The binder covered a largely helical face of a Pseudomonas phage tail protein, where hydrophobic side chains lay among charged and polar ones. All structures and binding effects reported here were predicted by computation, and none was measured.

Target sequence: MKYATFNPDGTLNSRLIEGVHTIPKNAVEVTEALWLRLVSEDDGIWTLANGIISKQPLPPTVPSAEVVERQRLMAYADLETGSDRYFSEAIRMQAMGESGWEAIREKAVIRFHEIQALYPWPEDAVRKQ

Starting binder, a 122-residue nanobody: QVQLQESGGGLVQAGGSLRLSCAASGNTSNIYIMGWYRQAPGKEREFVASIFIGGNTYYADSVKGRFTISRDNAKNTVYLQMNSLKPEDTAVYYCAVYQALSPGSVDLTPYWGQGTQVTVSS

Predicted starting complex, target first:
Amino acid sequence: MKYATFNPDGTLNSRLIEGVHTIPKNAVEVTEALWLRLVSEDDGIWTLANGIISKQPLPPTVPSAEVVERQRLMAYADLETGSDRYFSEAIRMQAMGESGWEAIREKAVIRFHEIQALYPWPEDAVRKQ
Amino acid sequence: QVQLQESGGGLVQAGGSLRLSCAASGNTSNIYIMGWYRQAPGKEREFVASIFIGGNTYYADSVKGRFTISRDNAKNTVYLQMNSLKPEDTAVYYCAVYQALSPGSVDLTPYWGQGTQVTVSS
């Protein structure tokens, strides 16, 4: 007989075999087919809820704040697609009294925000100040 | 507020070199762009060079190959290495910085130094 145990939050704790392991009273009997999936499938999180054992998707990988900052700096700096090239032109034009610098600055700002949307900050991580 | 102090100016013969420094003090977080401008007597202000937080550099055509801008982010200091100096490089050199209000902000606030004199004699 094959068994599984679950943590209080419903996530998979242990996979057990009668005659090999001690089977606690709270263990759930599983079919041989389900047992093989519990052992072999690591592309999700196994949970017990409402008497049903199911596999939930893994959470997405989220890069650290340091990685996101580096990705953004590289993207801003790109000579063909970055925002730094527009900021450089706009600040030069403004300082030298050339007209039209506001429109170039607006292009820089739009592109800057597009890059930030491509490389969002992690949900629960911000660099310490 | 950011306070800027230029140094390293002086008198030099044509063909010589100078290194300008500009140290930022005060609230120096999020300095996105640092740069140099110059103004000779009776002339309009001219762009010289700029450097972005990510290391990108931009130069006026008149100084390309002769001047090198660099920054030390830990010291909040920008440098201008000026080589092969010519009499037409004679000017007051001004440091400029553009500070963001917060990380990732595009609201850049400009600050200017008081300038340092560079005189190149023939």

Residues are numbered sequentially along each chain, not by an antibody scheme. Each candidate carried substitutions in the binder and was compared with the baseline, the best design up to that point.

## Candidate 1

With p.Phe52Arg, predicted affinity fell sharply. In CDR2, Phe52 had rested against target Asp84, Phe87 and Ser88, whereas the variant could not be placed reliably. A flexible, charged chain was probably a poor replacement for the ring, even beside an aspartate.

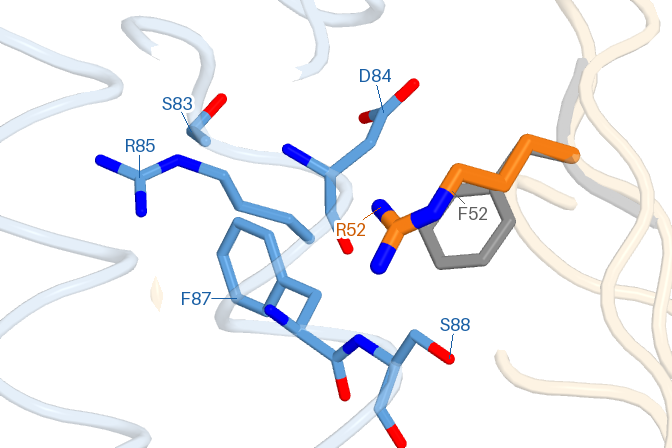
Close-up of p.Phe52Arg laid onto the earlier pose near target Asp84, Phe87 and Ser88, with the old side chain gray, the new one orange and target residues blue. Here and below, any dashes link polar atoms that lie close in one sampled model; some don't hold up in repeat predictions, and the text doesn't count them.

## Candidate 2

Following p.Ser105Asp, the modelled complex showed impaired binding. The CDR3 serine had only grazed target Phe112, and the aspartate found no stable partner. Binder Trp112 reached target Ala95, but binder Leu108 left target Phe87, suggesting that the charge disturbed the loop.

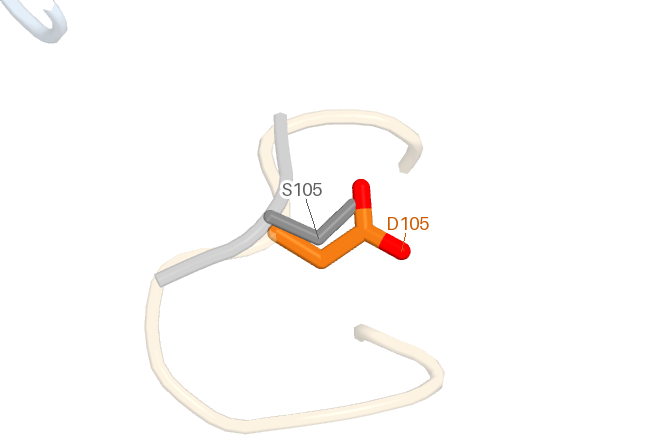
Close-up of p.Ser105Asp, with no target residue near enough to be drawn.

## Candidate 3

The p.Leu108Ser candidate was a large predicted regression. Leu108 in CDR3 had packed against target Phe87, and with serine no dependable pose emerged. The small polar side chain presumably left that aromatic ring poorly covered.

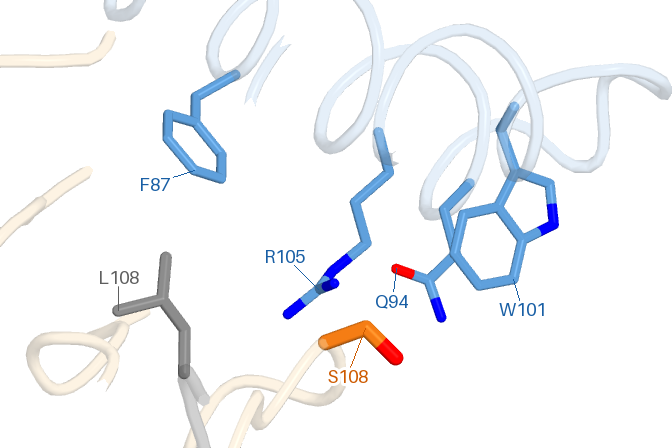
Close-up of p.Leu108Ser laid onto the earlier pose, with target Phe87, Gln94, Trp101 and Arg105.

## Candidate 4

The computed verdict on p.Tyr32Phe/p.Tyr58Gln was detrimental. Without its hydroxyl, CDR1 residue 32 lost a hydrogen bond to target Asp84, although it kept target Phe112 and reached Phe87. In CDR2, Gln58 replaced packing on target Arg85 and Ser88 with a hydrogen bond to Ser88. The pose also changed, and neither substitution could be blamed alone.

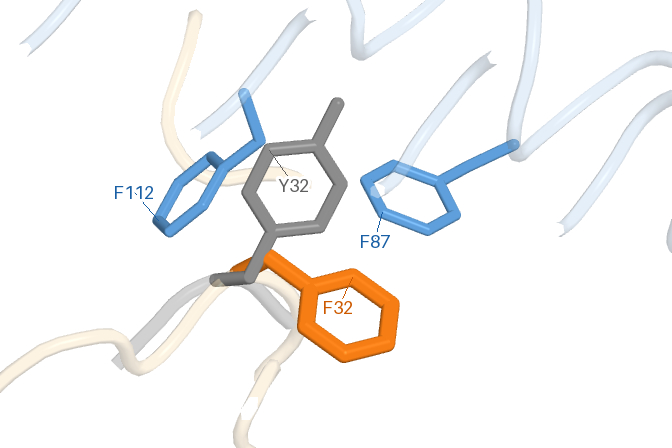
Close-up of p.Tyr32Phe with target Phe87 and Phe112, the old binder laid onto the new pose.

## Candidate 5

The p.Val106Leu variant showed much poorer predicted binding. Val106 in CDR3 had nestled among target Phe87, Val109, Phe112 and His113. Leucine kept the backbone hydrogen bond to target Arg105 but lost Phe87 and His113, suggesting that a longer side chain did not seat fully.

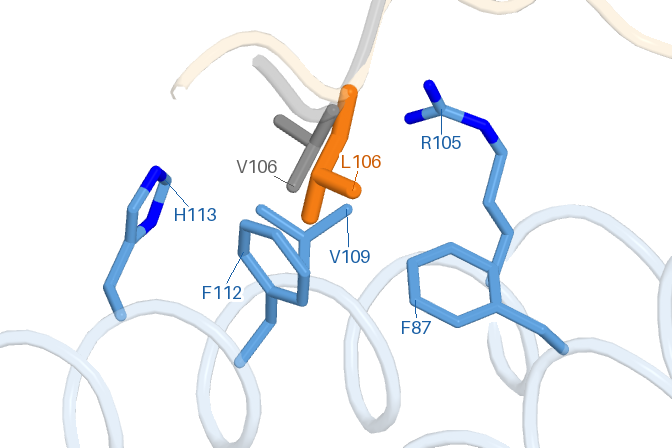
Close-up of p.Val106Leu among target Phe87, Arg105, Val109, Phe112 and His113.

## Candidate 6

According to the prediction, p.Val106Tyr made the binder far worse at holding the target. Tyrosine kept and lost the same contacts as leucine, and a new contact between binder Tyr32 and target Phe87 did not compensate. The site again appeared to disfavor bulk.

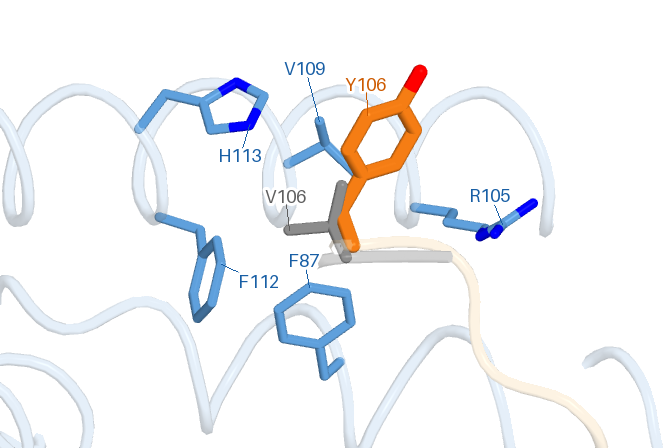
Close-up of p.Val106Tyr among target Phe87, Arg105, Val109, Phe112 and His113.

## Candidate 7

With p.Tyr58Thr, expected affinity dropped steeply. The tyrosine had lain against target Arg85 and Ser88, and the variant yielded no trustworthy pose. Threonine retained a hydroxyl but probably lacked the ring's reach and flat surface.

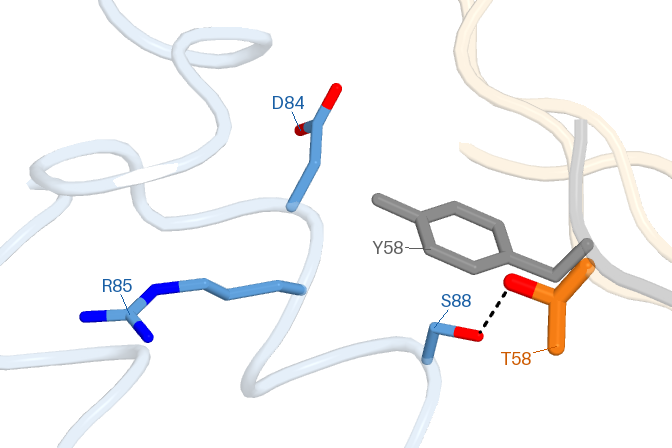
Close-up of p.Tyr58Thr with target Asp84, Arg85 and Ser88.

## Candidate 8

Following p.Ile53Arg, modelled binding improved, and this candidate became the baseline. Ile53 in CDR2 had scarcely reached target Leu73, whereas arginine packed against it, probably through its long aliphatic stem. Target Glu69 lay nearby, but no salt bridge was seen.

Elsewhere, binder Tyr32 added packing on target Asp84, and binder Leu108 on target Ile91 and Trp101. Binder Asn56 lost its hydrogen bond to the target Ala77 backbone, and binder Val106 lost target Arg105 and Val109.

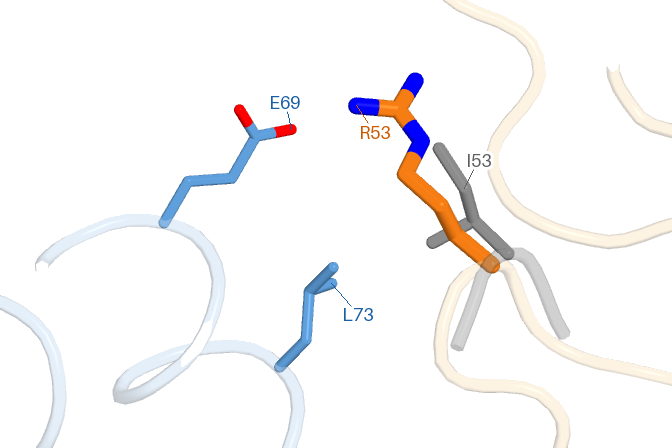
Close-up of p.Ile53Arg with target Glu69 and Leu73.

## Candidate 9

The p.Arg53Ser candidate marked a large predicted regression from the new baseline. Serine made only glancing contact with target Leu73, as isoleucine had, consistent with a need for length here. Amid other contact shifts, binder Asn56 lost its hydrogen bond to target Asp84.

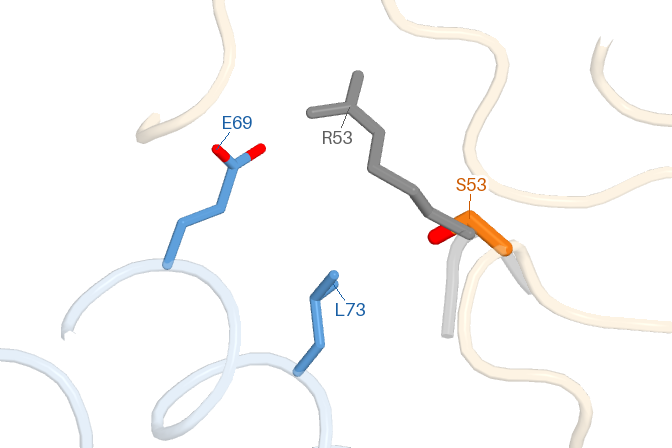
Close-up of p.Arg53Ser with target Glu69 and Leu73.

## Candidate 10

The CDR2 pair p.Gly54Ala/p.Asn56Ser was computed to be detrimental. Alanine packed on target Leu73, which glycine had only brushed, and serine preserved the asparagine's packing on target Ala77 and hydrogen bond to Asp84. These local contacts did not explain the decline. Farther away, changes were mixed, including the loss of binder Tyr32's packing on target Tyr76 and Asp84.

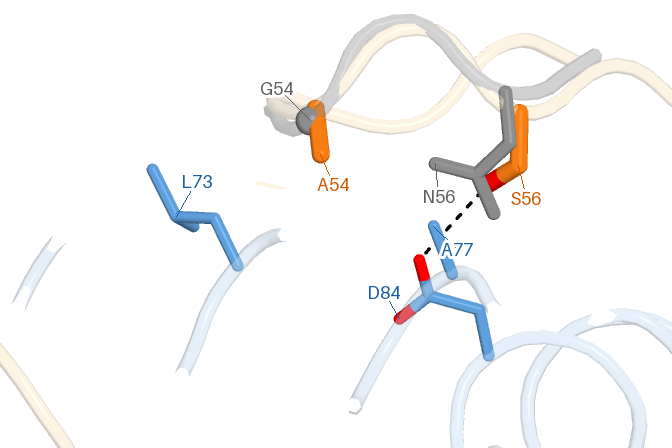
Close-up of p.Gly54Ala/p.Asn56Ser with target Leu73, Ala77 and Asp84.

## Candidate 11

The p.Tyr58Ala variant showed far weaker predicted binding. In this baseline, Tyr58 had hydrogen-bonded to the target Arg85 backbone as well as packing on Arg85 and Ser88. Alanine, like threonine, left the pose uncertain, again suggesting that the aromatic side chain mattered.

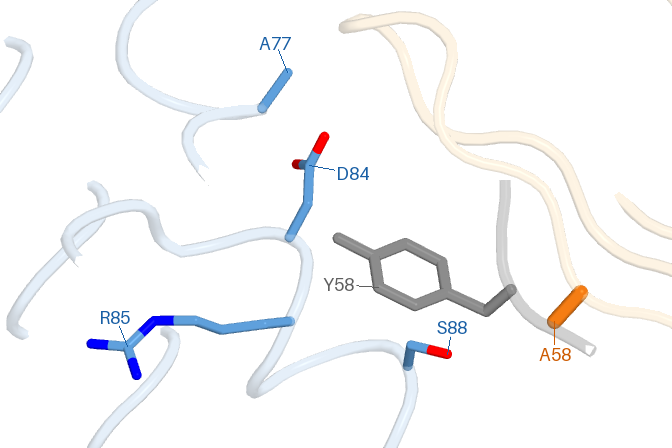
Close-up of p.Tyr58Ala with target Ala77, Asp84, Arg85 and Ser88.

## Candidate 12

According to the prediction, p.Gly104Asp/p.Val106Pro made the binder better at holding the target, and both CDR3 substitutions joined the baseline. Gly104 had offered only a backbone hydrogen bond to target His113. Asp104 formed a salt bridge with target Arg72, a backbone hydrogen bond to Gln116, and both packing and a hydrogen bond with Trp121.

Val106 had by now retained only target Phe87, whereas proline also engaged target Val109, Phe112 and His113 and restored the backbone hydrogen bond to Arg105. Binder Asp107 gained a salt bridge with that arginine, although binder Leu108 lost target Ile91 and Trp101. Charge pairing and a compact, rigid ring could both have helped, but their effects were not separated.

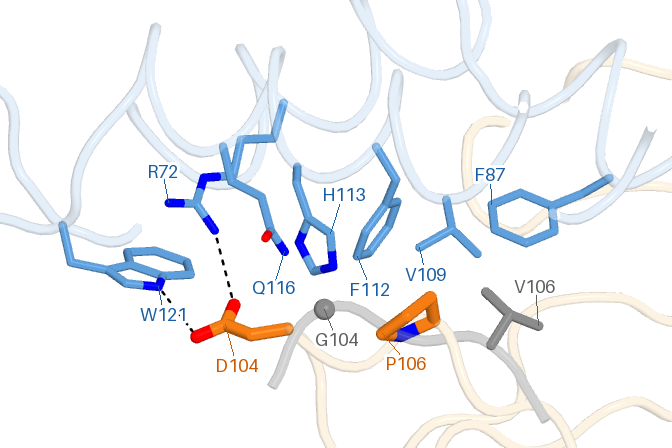
Close-up of p.Gly104Asp/p.Val106Pro with target Arg72, Phe87, Val109, Phe112, His113, Gln116 and Trp121.

## Candidate 13

With p.Ile33Phe, predicted affinity decreased. Both side chains at this CDR1 position packed on target Ile91, so the contacts gave no explanation. The larger ring may have fitted less well.

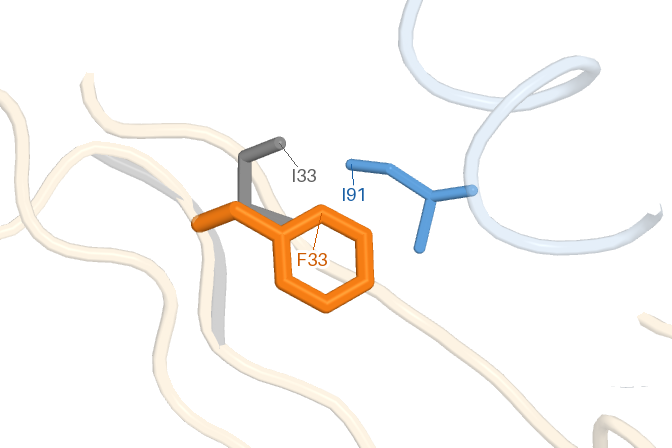
Close-up of p.Ile33Phe with target Ile91.

## Candidate 14

Following p.Tyr32Lys/p.Phe52Trp, modelled binding was severely impaired. Lysine gave up the tyrosine's hydrogen bond and packing with target Asp84, despite its complementary charge, and merely skimmed target Phe112. Tryptophan kept the phenylalanine's contacts and added a hydrogen bond to target Ser88. Binder Arg53 also left target Leu73, and binder Asn56 lost target Asp84. Either substitution could have contributed.

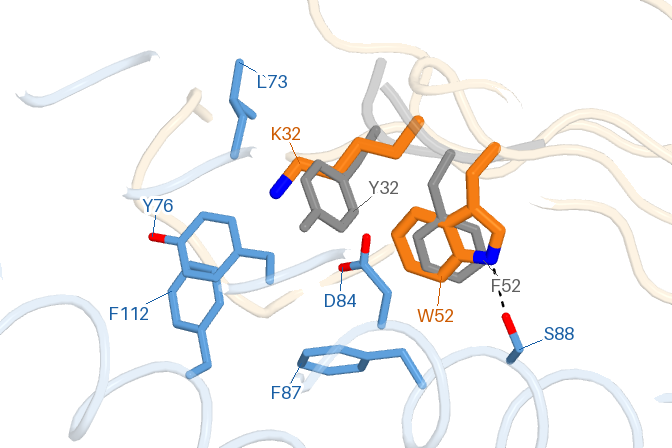
Close-up of p.Tyr32Lys/p.Phe52Trp with target Leu73, Tyr76, Asp84, Phe87, Ser88 and Phe112.

## Candidate 15

The p.Phe52Leu candidate was a predicted regression. Leucine still met target Asp84 and Ser88 but missed Phe87, suggesting that hydrophobicity alone could not replace the ring. Despite some gains elsewhere, hydrogen bonds from binder Asn56 to target Asp84 and from binder Tyr58 to the target Arg85 backbone were lost.

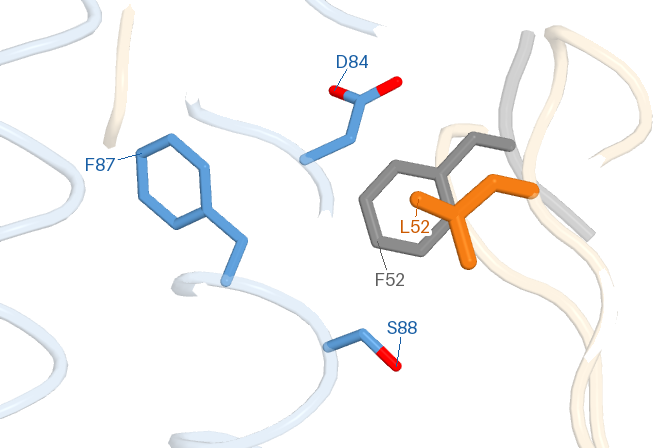
Close-up of p.Phe52Leu with target Asp84, Phe87 and Ser88.

## Final design and target preferences

Candidate 12 was the best overall, carrying p.Ile53Arg/p.Gly104Asp/p.Val106Pro. Its predicted binding was far better than that of the starting design, and its interface was modelled with confidence.

Final binder: QVQLQESGGGLVQAGGSLRLSCAASGNTSNIYIMGWYRQAPGKEREFVASIFRGGNTYYADSVKGRFTISRDNAKNTVYLQMNSLKPEDTAVYYCAVYQALSPDSPDLTPYWGQGTQVTVSS

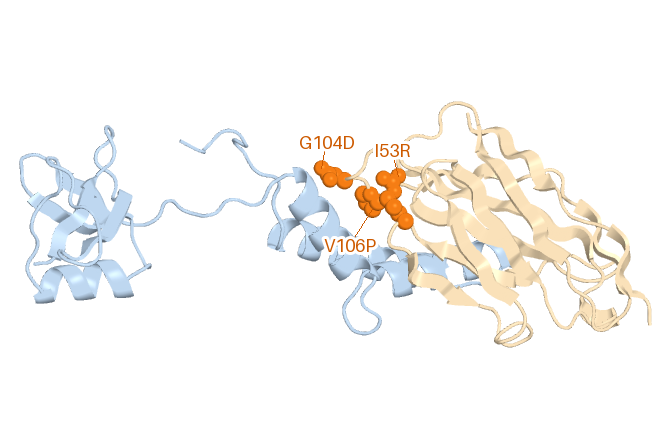
The final complex, with the target pale blue, the binder pale orange and the side chains that differ from the start as orange spheres.

The predictions favored covering target Phe87 with binder Phe52, Leu108 and a compact residue at 106, with binder Tyr58 lying across target Arg85 and Ser88. Around this core, they favored a long arginine at binder position 53 to reach target Leu73, and Asp104 together with Pro106 to engage target Arg72, Trp121 and the hollow beside Phe112. Binder Ile33 suited target Ile91, and Tyr32 and Asn56 supplied hydrogen bonds to target Asp84, although neither of those two was varied alone.

In the binder, the predictions disfavored bulk at 33 and 106, small side chains at 53, 58 and 108, loss of the ring at 52, and aspartate at 105. Added charge featured in the favored designs only where the new side chain also made contact with the target.